A nanobody against the phosphinothricin acetyltransferase YwnH

Our starting design is a nanobody that lies across a largely helical face of YwnH, a phosphinothricin acetyltransferase from Pseudomonadota, using all three CDR loops and part of its framework. Every structure and every change in binding here is predicted, not measured.

The target: MQFTVLPIQEKHIDSFWNAVDSVARERKFLAFLEGPPIASTRSFVLDHIKNNWPQVVALHEEQVIGWCDISPLDRPVFAHVGSLGIGVLAPFRGQGVGEALLSMALQMAREKGLTRIELTVREHNTPAISLYKKYGFVKEGIHKNAVRIDNTYENHIFMALLFE

The starting nanobody: QVQLAESGGGLVQPGGSLRLSCSASGGFDDLKILGWYRQAPGKQRELVASIFEVTVTITNYADSVKGRFTISRDNVEKRVYLEMNNLKPEDTAVYYCNAFDKGKDYWGQGTQVTVSS

Numbering runs sequentially along each chain, without an antibody scheme. The nanobody's Ile33 and Phe52 rest against target Ser103, its Phe100 and Asp105 meet target Arg110, and its Ser50 and Asn60 hydrogen-bond to target Glu111. We compare each nanobody mutant with the incumbent, the best design so far.

1. We begin in CDR3 with p.Phe100Leu + p.Asp105Ser. Phe100 lies against target Leu106, Gln107, Arg110 and Phe163, while Asp105 forms a salt bridge with that arginine. The mutant scores far above the start and becomes the incumbent. Leu100 keeps Arg110 and Phe163, and Ser105 hydrogen-bonds to Arg110. The nanobody shifts, and its Tyr37 replaces its Ser50 in bonding to target Glu111. The smaller side chains may permit better seating, though this pair alone cannot tell us which matters.

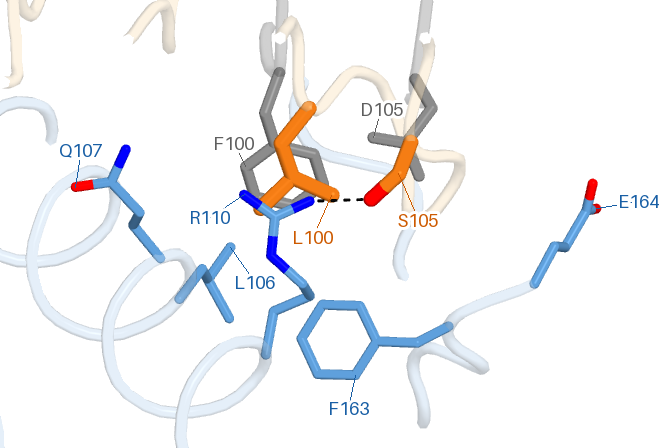
The changes p.Phe100Leu + p.Asp105Ser beside target Arg110 and Phe163, with old side chains gray, new ones orange and target residues blue. Each close-up shows one of several predicted models, with close polar atoms joined by dashes; the text goes by what most predictions agree on, which may be fewer bonds.

2. Next comes p.Gly103Ala + p.Ser105Val. Gly103 shares a backbone hydrogen bond with target Glu164, and Ser105 bonds to target Arg110. This mutant scores far below the incumbent. No reliable binding arrangement emerges. Valine lacks serine's hydroxyl and alanine restricts the backbone, so either could be responsible.

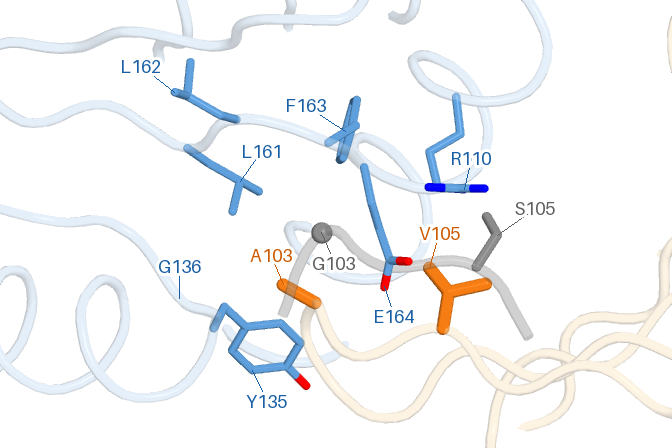
The changes p.Gly103Ala + p.Ser105Val near target Arg110 and Glu164.

3. In CDR2 we try p.Ser50Thr + p.Ile58Thr. Ser50 hydrogen-bonds to target Gln107, and Ile58 touches target Val5. We get a much weaker predicted binder, with no dependable placement. Crowding at position 50 and lost hydrophobic contact at 58 are both plausible.

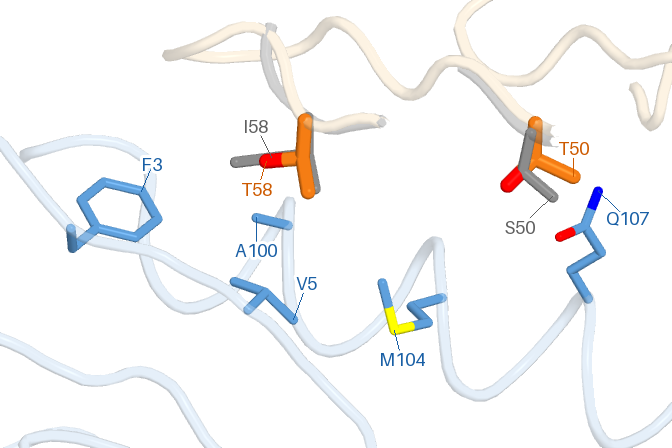
The changes p.Ser50Thr + p.Ile58Thr, overlaid on the earlier pose, near target Val5 and Gln107.

4. Now consider p.Lys32Val in CDR1, where the lysine sits close to another positive charge, target Lys134. The mutant falls far below the incumbent and cannot be placed with confidence. Removing a repulsion ought to help, so the contacts do not explain this.

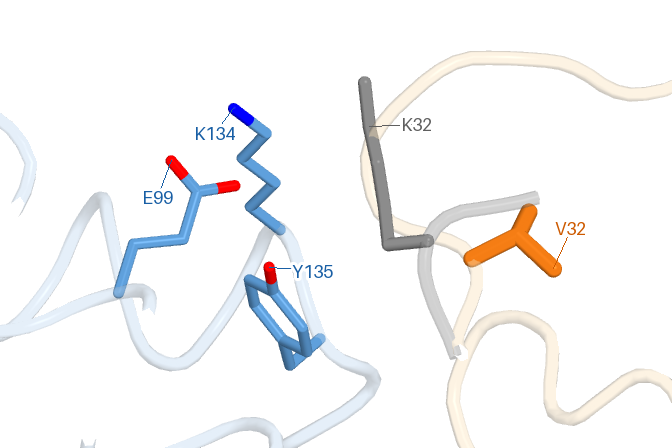
The change p.Lys32Val, overlaid on the earlier pose, near target Glu99 and Lys134.

5. With p.Lys102Tyr we replace a residue that hydrogen-bonds to the backbone of target Lys134 and lies along target Tyr135 and Gly136. The mutant is expected to be a far weaker binder. Its position is uncertain; perhaps a rigid ring cannot follow the flexible lysine's path.

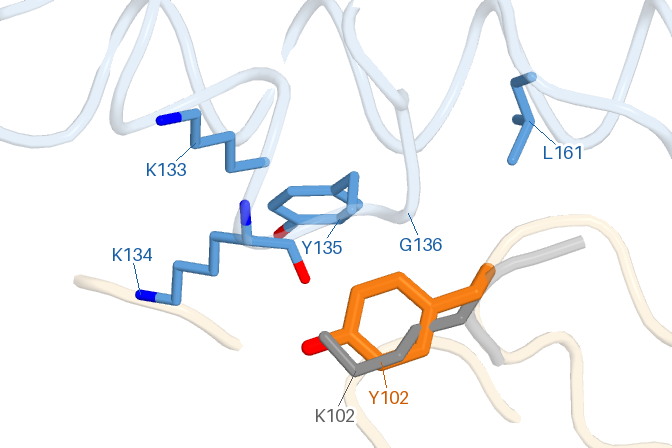
The change p.Lys102Tyr, overlaid on the earlier pose, near target Lys134, Tyr135 and Gly136.

6. Back in CDR2, p.Val54Thr alters a residue touching target Glu99 and Ala100. It scores above the incumbent, and we carry it forward. Thr54 retains only Glu99, while nanobody Leu47 gains contact with target Gln107. A similarly shaped but polar side chain probably suits the neighboring carboxylate better.

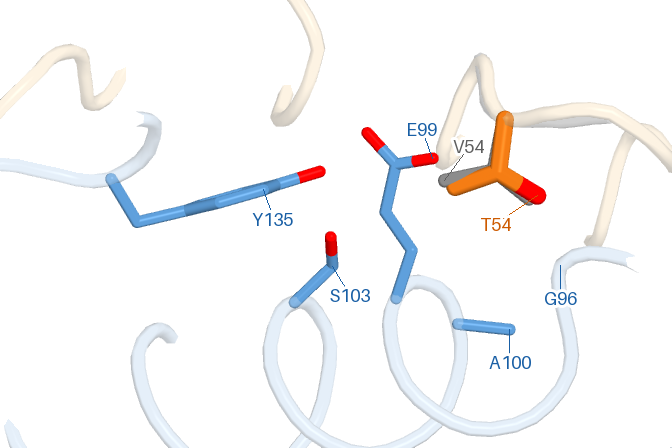
The change p.Val54Thr beside target Glu99 and Ala100.

7. The change p.Leu100Phe restores the original ring where leucine touches target Arg110 and Phe163. This scores far below the incumbent. The ring regains target Leu106 and Gln107, but the nanobody shifts back toward its starting contacts, and its Tyr37 loses target Glu111. In this background, leucine appears to be what allows the preferred seating.

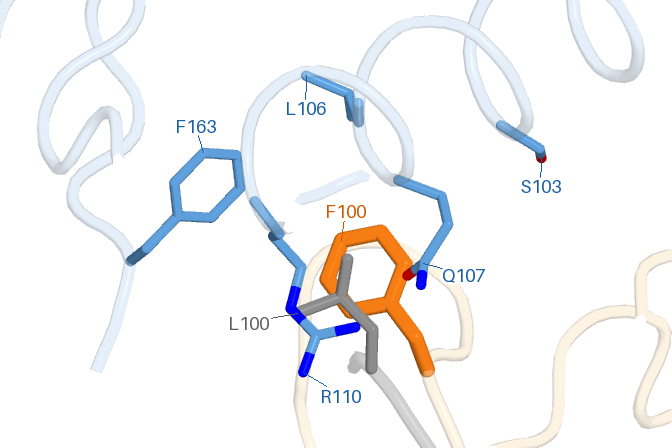
The change p.Leu100Phe among target Leu106, Gln107, Arg110 and Phe163.

8. With p.Phe52Tyr we add a hydroxyl to a ring resting on target Ser103, Met104 and Gln107. The prediction is a weaker binder. Tyrosine touches the same residues, so the contacts give no explanation, though partly burying a hydroxyl could be costly.

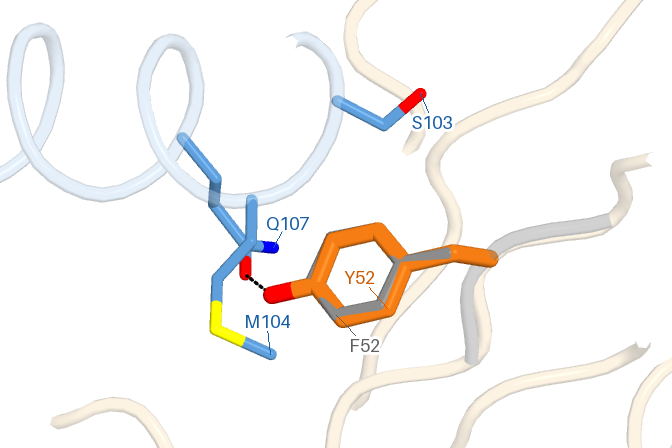
The change p.Phe52Tyr against target Ser103, Met104 and Gln107.

9. Take p.Thr55Arg + p.Ser105Ile. Thr55 only grazes target Gln95, Gly96 and Glu99, and Ser105 bonds to target Arg110. The pair scores far below the incumbent and has no convincing pose. As in mutant 2, the serine hydroxyl is gone, but the long new arginine could equally be at fault.

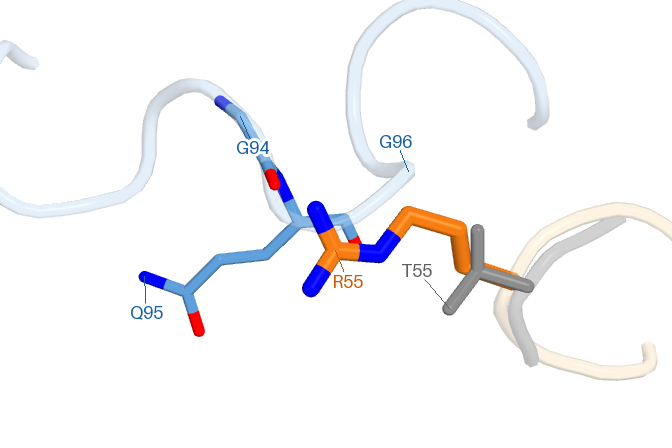
The change p.Thr55Arg, overlaid on the earlier pose, near target Gln95 and Gly96.

10. The pair p.Ile33Thr + p.Gly103Asn spans two loops. Ile33 contacts target Ser103, Gln107 and Tyr135, and nanobody Gly103 bonds to the backbone of target Glu164. A much weaker binder is expected, and its placement is unresolved. Lost packing or lost glycine flexibility could account for it; we cannot separate them.

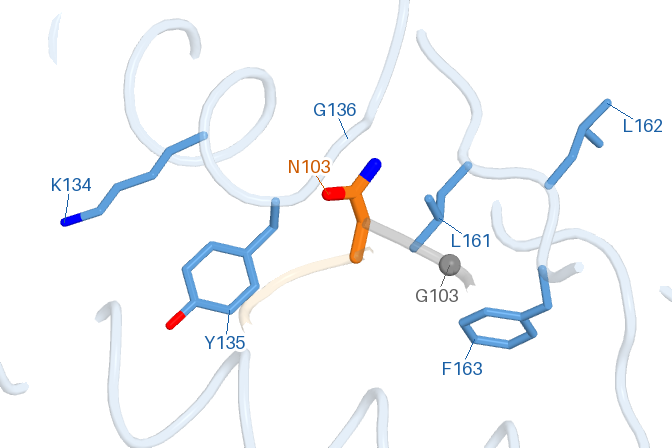
The change p.Gly103Asn near target Leu161, Leu162 and Phe163.

11. On its own, p.Ile33Phe enlarges the side chain facing target Ser103, Gln107 and Tyr135. The mutant lands far below the incumbent, without a trustworthy pose. The ring may simply be too large for this space.

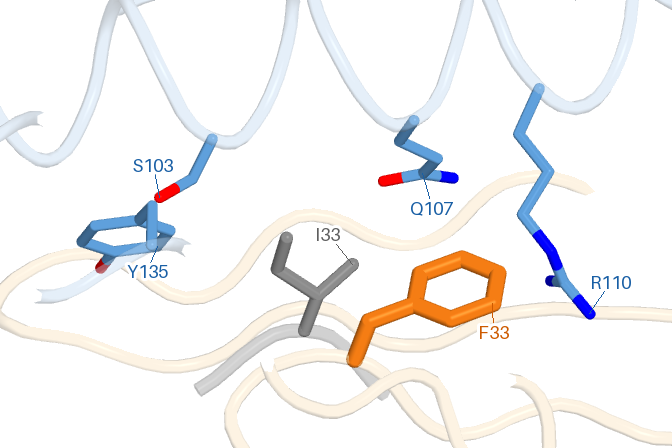
The change p.Ile33Phe near target Ser103, Gln107 and Tyr135.

12. With p.Phe52Ile, a branched aliphatic side chain replaces the ring on target Ser103, Met104 and Gln107. It scores above the incumbent and takes its place. Ile52 keeps those partners while the surroundings adjust: target Gln107 trades nanobody Leu47 and Ser50 for a hydrogen bond with nanobody Tyr37. The nanobody's Ile58 also reaches target Met104, and its Ile33 leaves target Tyr135. Less bulk may let this helix fit more snugly.

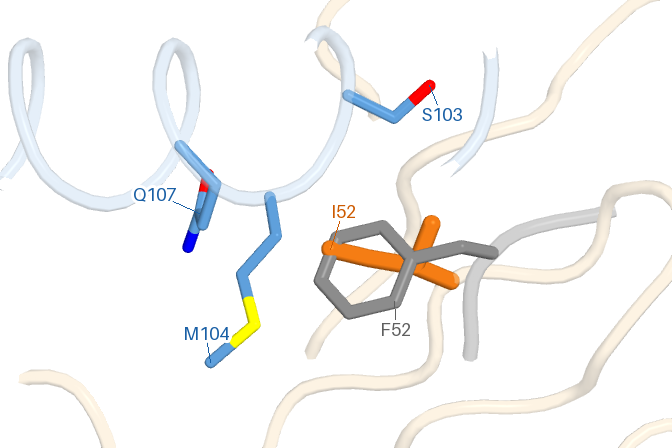
The change p.Phe52Ile against target Ser103, Met104 and Gln107.

13. Nearby, p.Ile58Asp puts a charge where isoleucine meets target Val5 and Met104. This is expected to be a far weaker binder. No pose is well supported, probably because those hydrophobic neighbors offer a carboxylate nothing in exchange for its lost water.

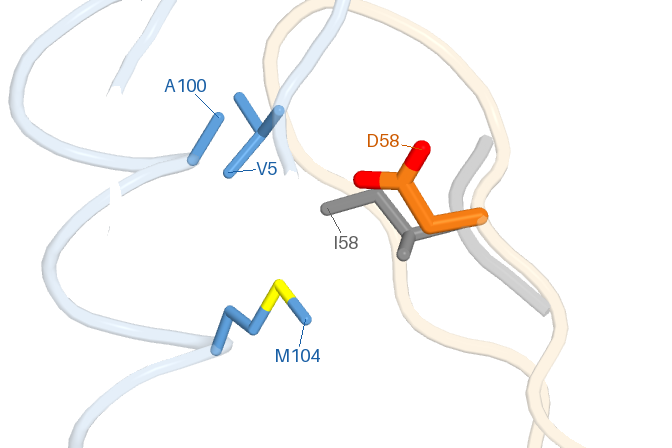
The change p.Ile58Asp, overlaid on the earlier pose, near target Val5 and Met104.

14. In CDR3, p.Asn98Met replaces a hydrogen-bond partner of target Arg110. The mutant scores below the incumbent. Methionine only brushes the arginine, and target Gln107 switches its bond from nanobody Tyr37 back to Ser50. Losing the polar link to Arg110 is the likely cost.

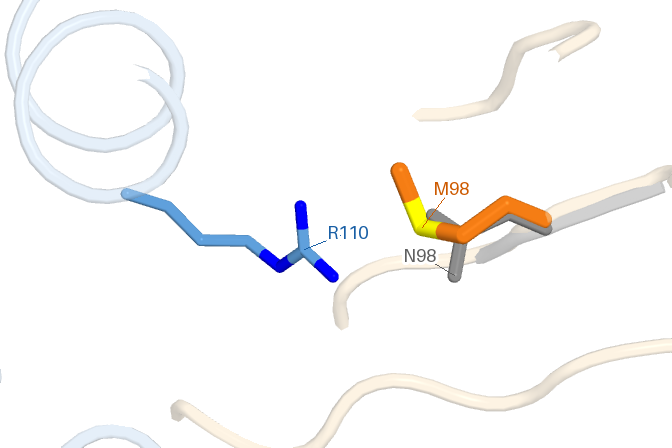
The change p.Asn98Met beside target Arg110.

15. With p.Leu100Ala we shorten the side chain lying against target Arg110 and Phe163. The result is a weaker predicted binder. Alanine still touches Arg110 but cannot reach Phe163, which suggests that this hydrophobic contact matters.

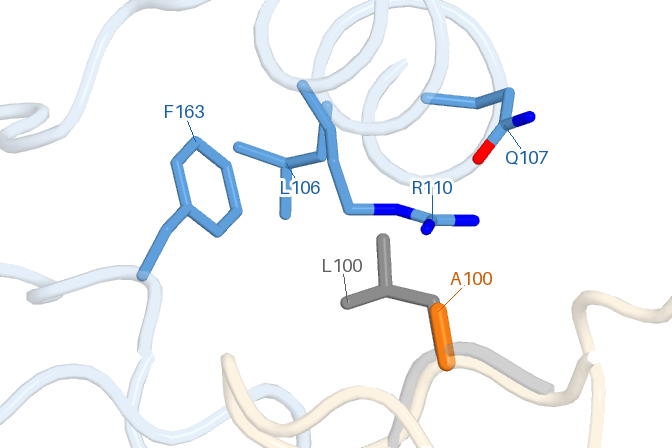
The change p.Leu100Ala near target Arg110 and Phe163.

16. We revisit p.Leu100Phe, now with Ile52 in the nanobody; the leucine again touches target Arg110 and Phe163. The mutant scores about level with the incumbent, which stays. Phenylalanine keeps both partners and adds target Leu106, this time without shifting the nanobody. Only position 52 differs from mutant 7, so isoleucine there seems to make the ring tolerable.

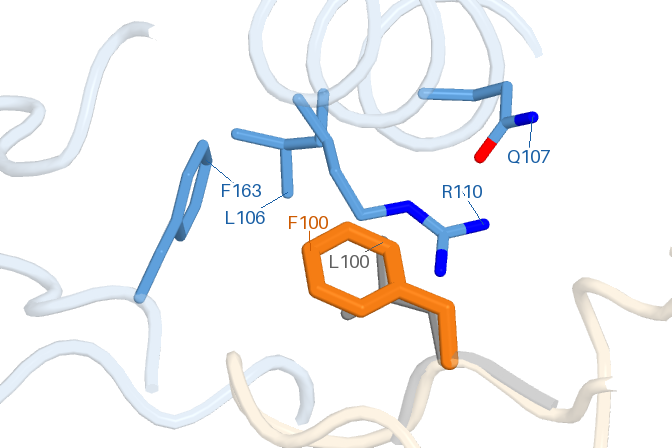
The change p.Leu100Phe beside target Leu106, Arg110 and Phe163.

The best design overall is mutant 12, carrying p.Phe52Ile + p.Val54Thr + p.Phe100Leu + p.Asp105Ser. It scores far above the start, and its interface is predicted with confidence.

Its sequence: QVQLAESGGGLVQPGGSLRLSCSASGGFDDLKILGWYRQAPGKQRELVASIIETTVTITNYADSVKGRFTISRDNVEKRVYLEMNNLKPEDTAVYYCNALDKGKSYWGQGTQVTVSS

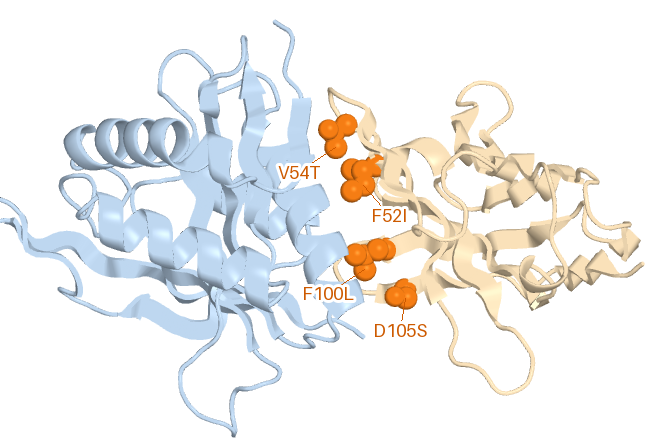
The whole final complex, with the target pale blue, the nanobody pale orange and side chains that differ from the start as orange spheres.

So what does this target want? The predictions favor medium-sized aliphatic side chains along its helix from Ser103 to Glu111: nanobody Ile33 and Ile52 against target Ser103 and Gln107, Ile58 against target Val5 and Met104, and Leu100 reaching target Phe163. They favor polar partners for target Arg110, supplied by nanobody Tyr37, Asn98 and Ser105, and threonine over valine at position 54, beside target Glu99. Nanobody Lys102 and Gly103 hold the target's backbone, although Gly103 and Ser105 are never tested alone. Nanobody Lys32 is preferred to valine for reasons the contacts leave open.

On the nanobody, the predictions argue against rings at 33, 52 and 102, a negative charge at 58, methionine at 98 and alanine at 100. Phenylalanine at 100 is tolerated alongside Ile52, but its extra contact brings no predicted gain.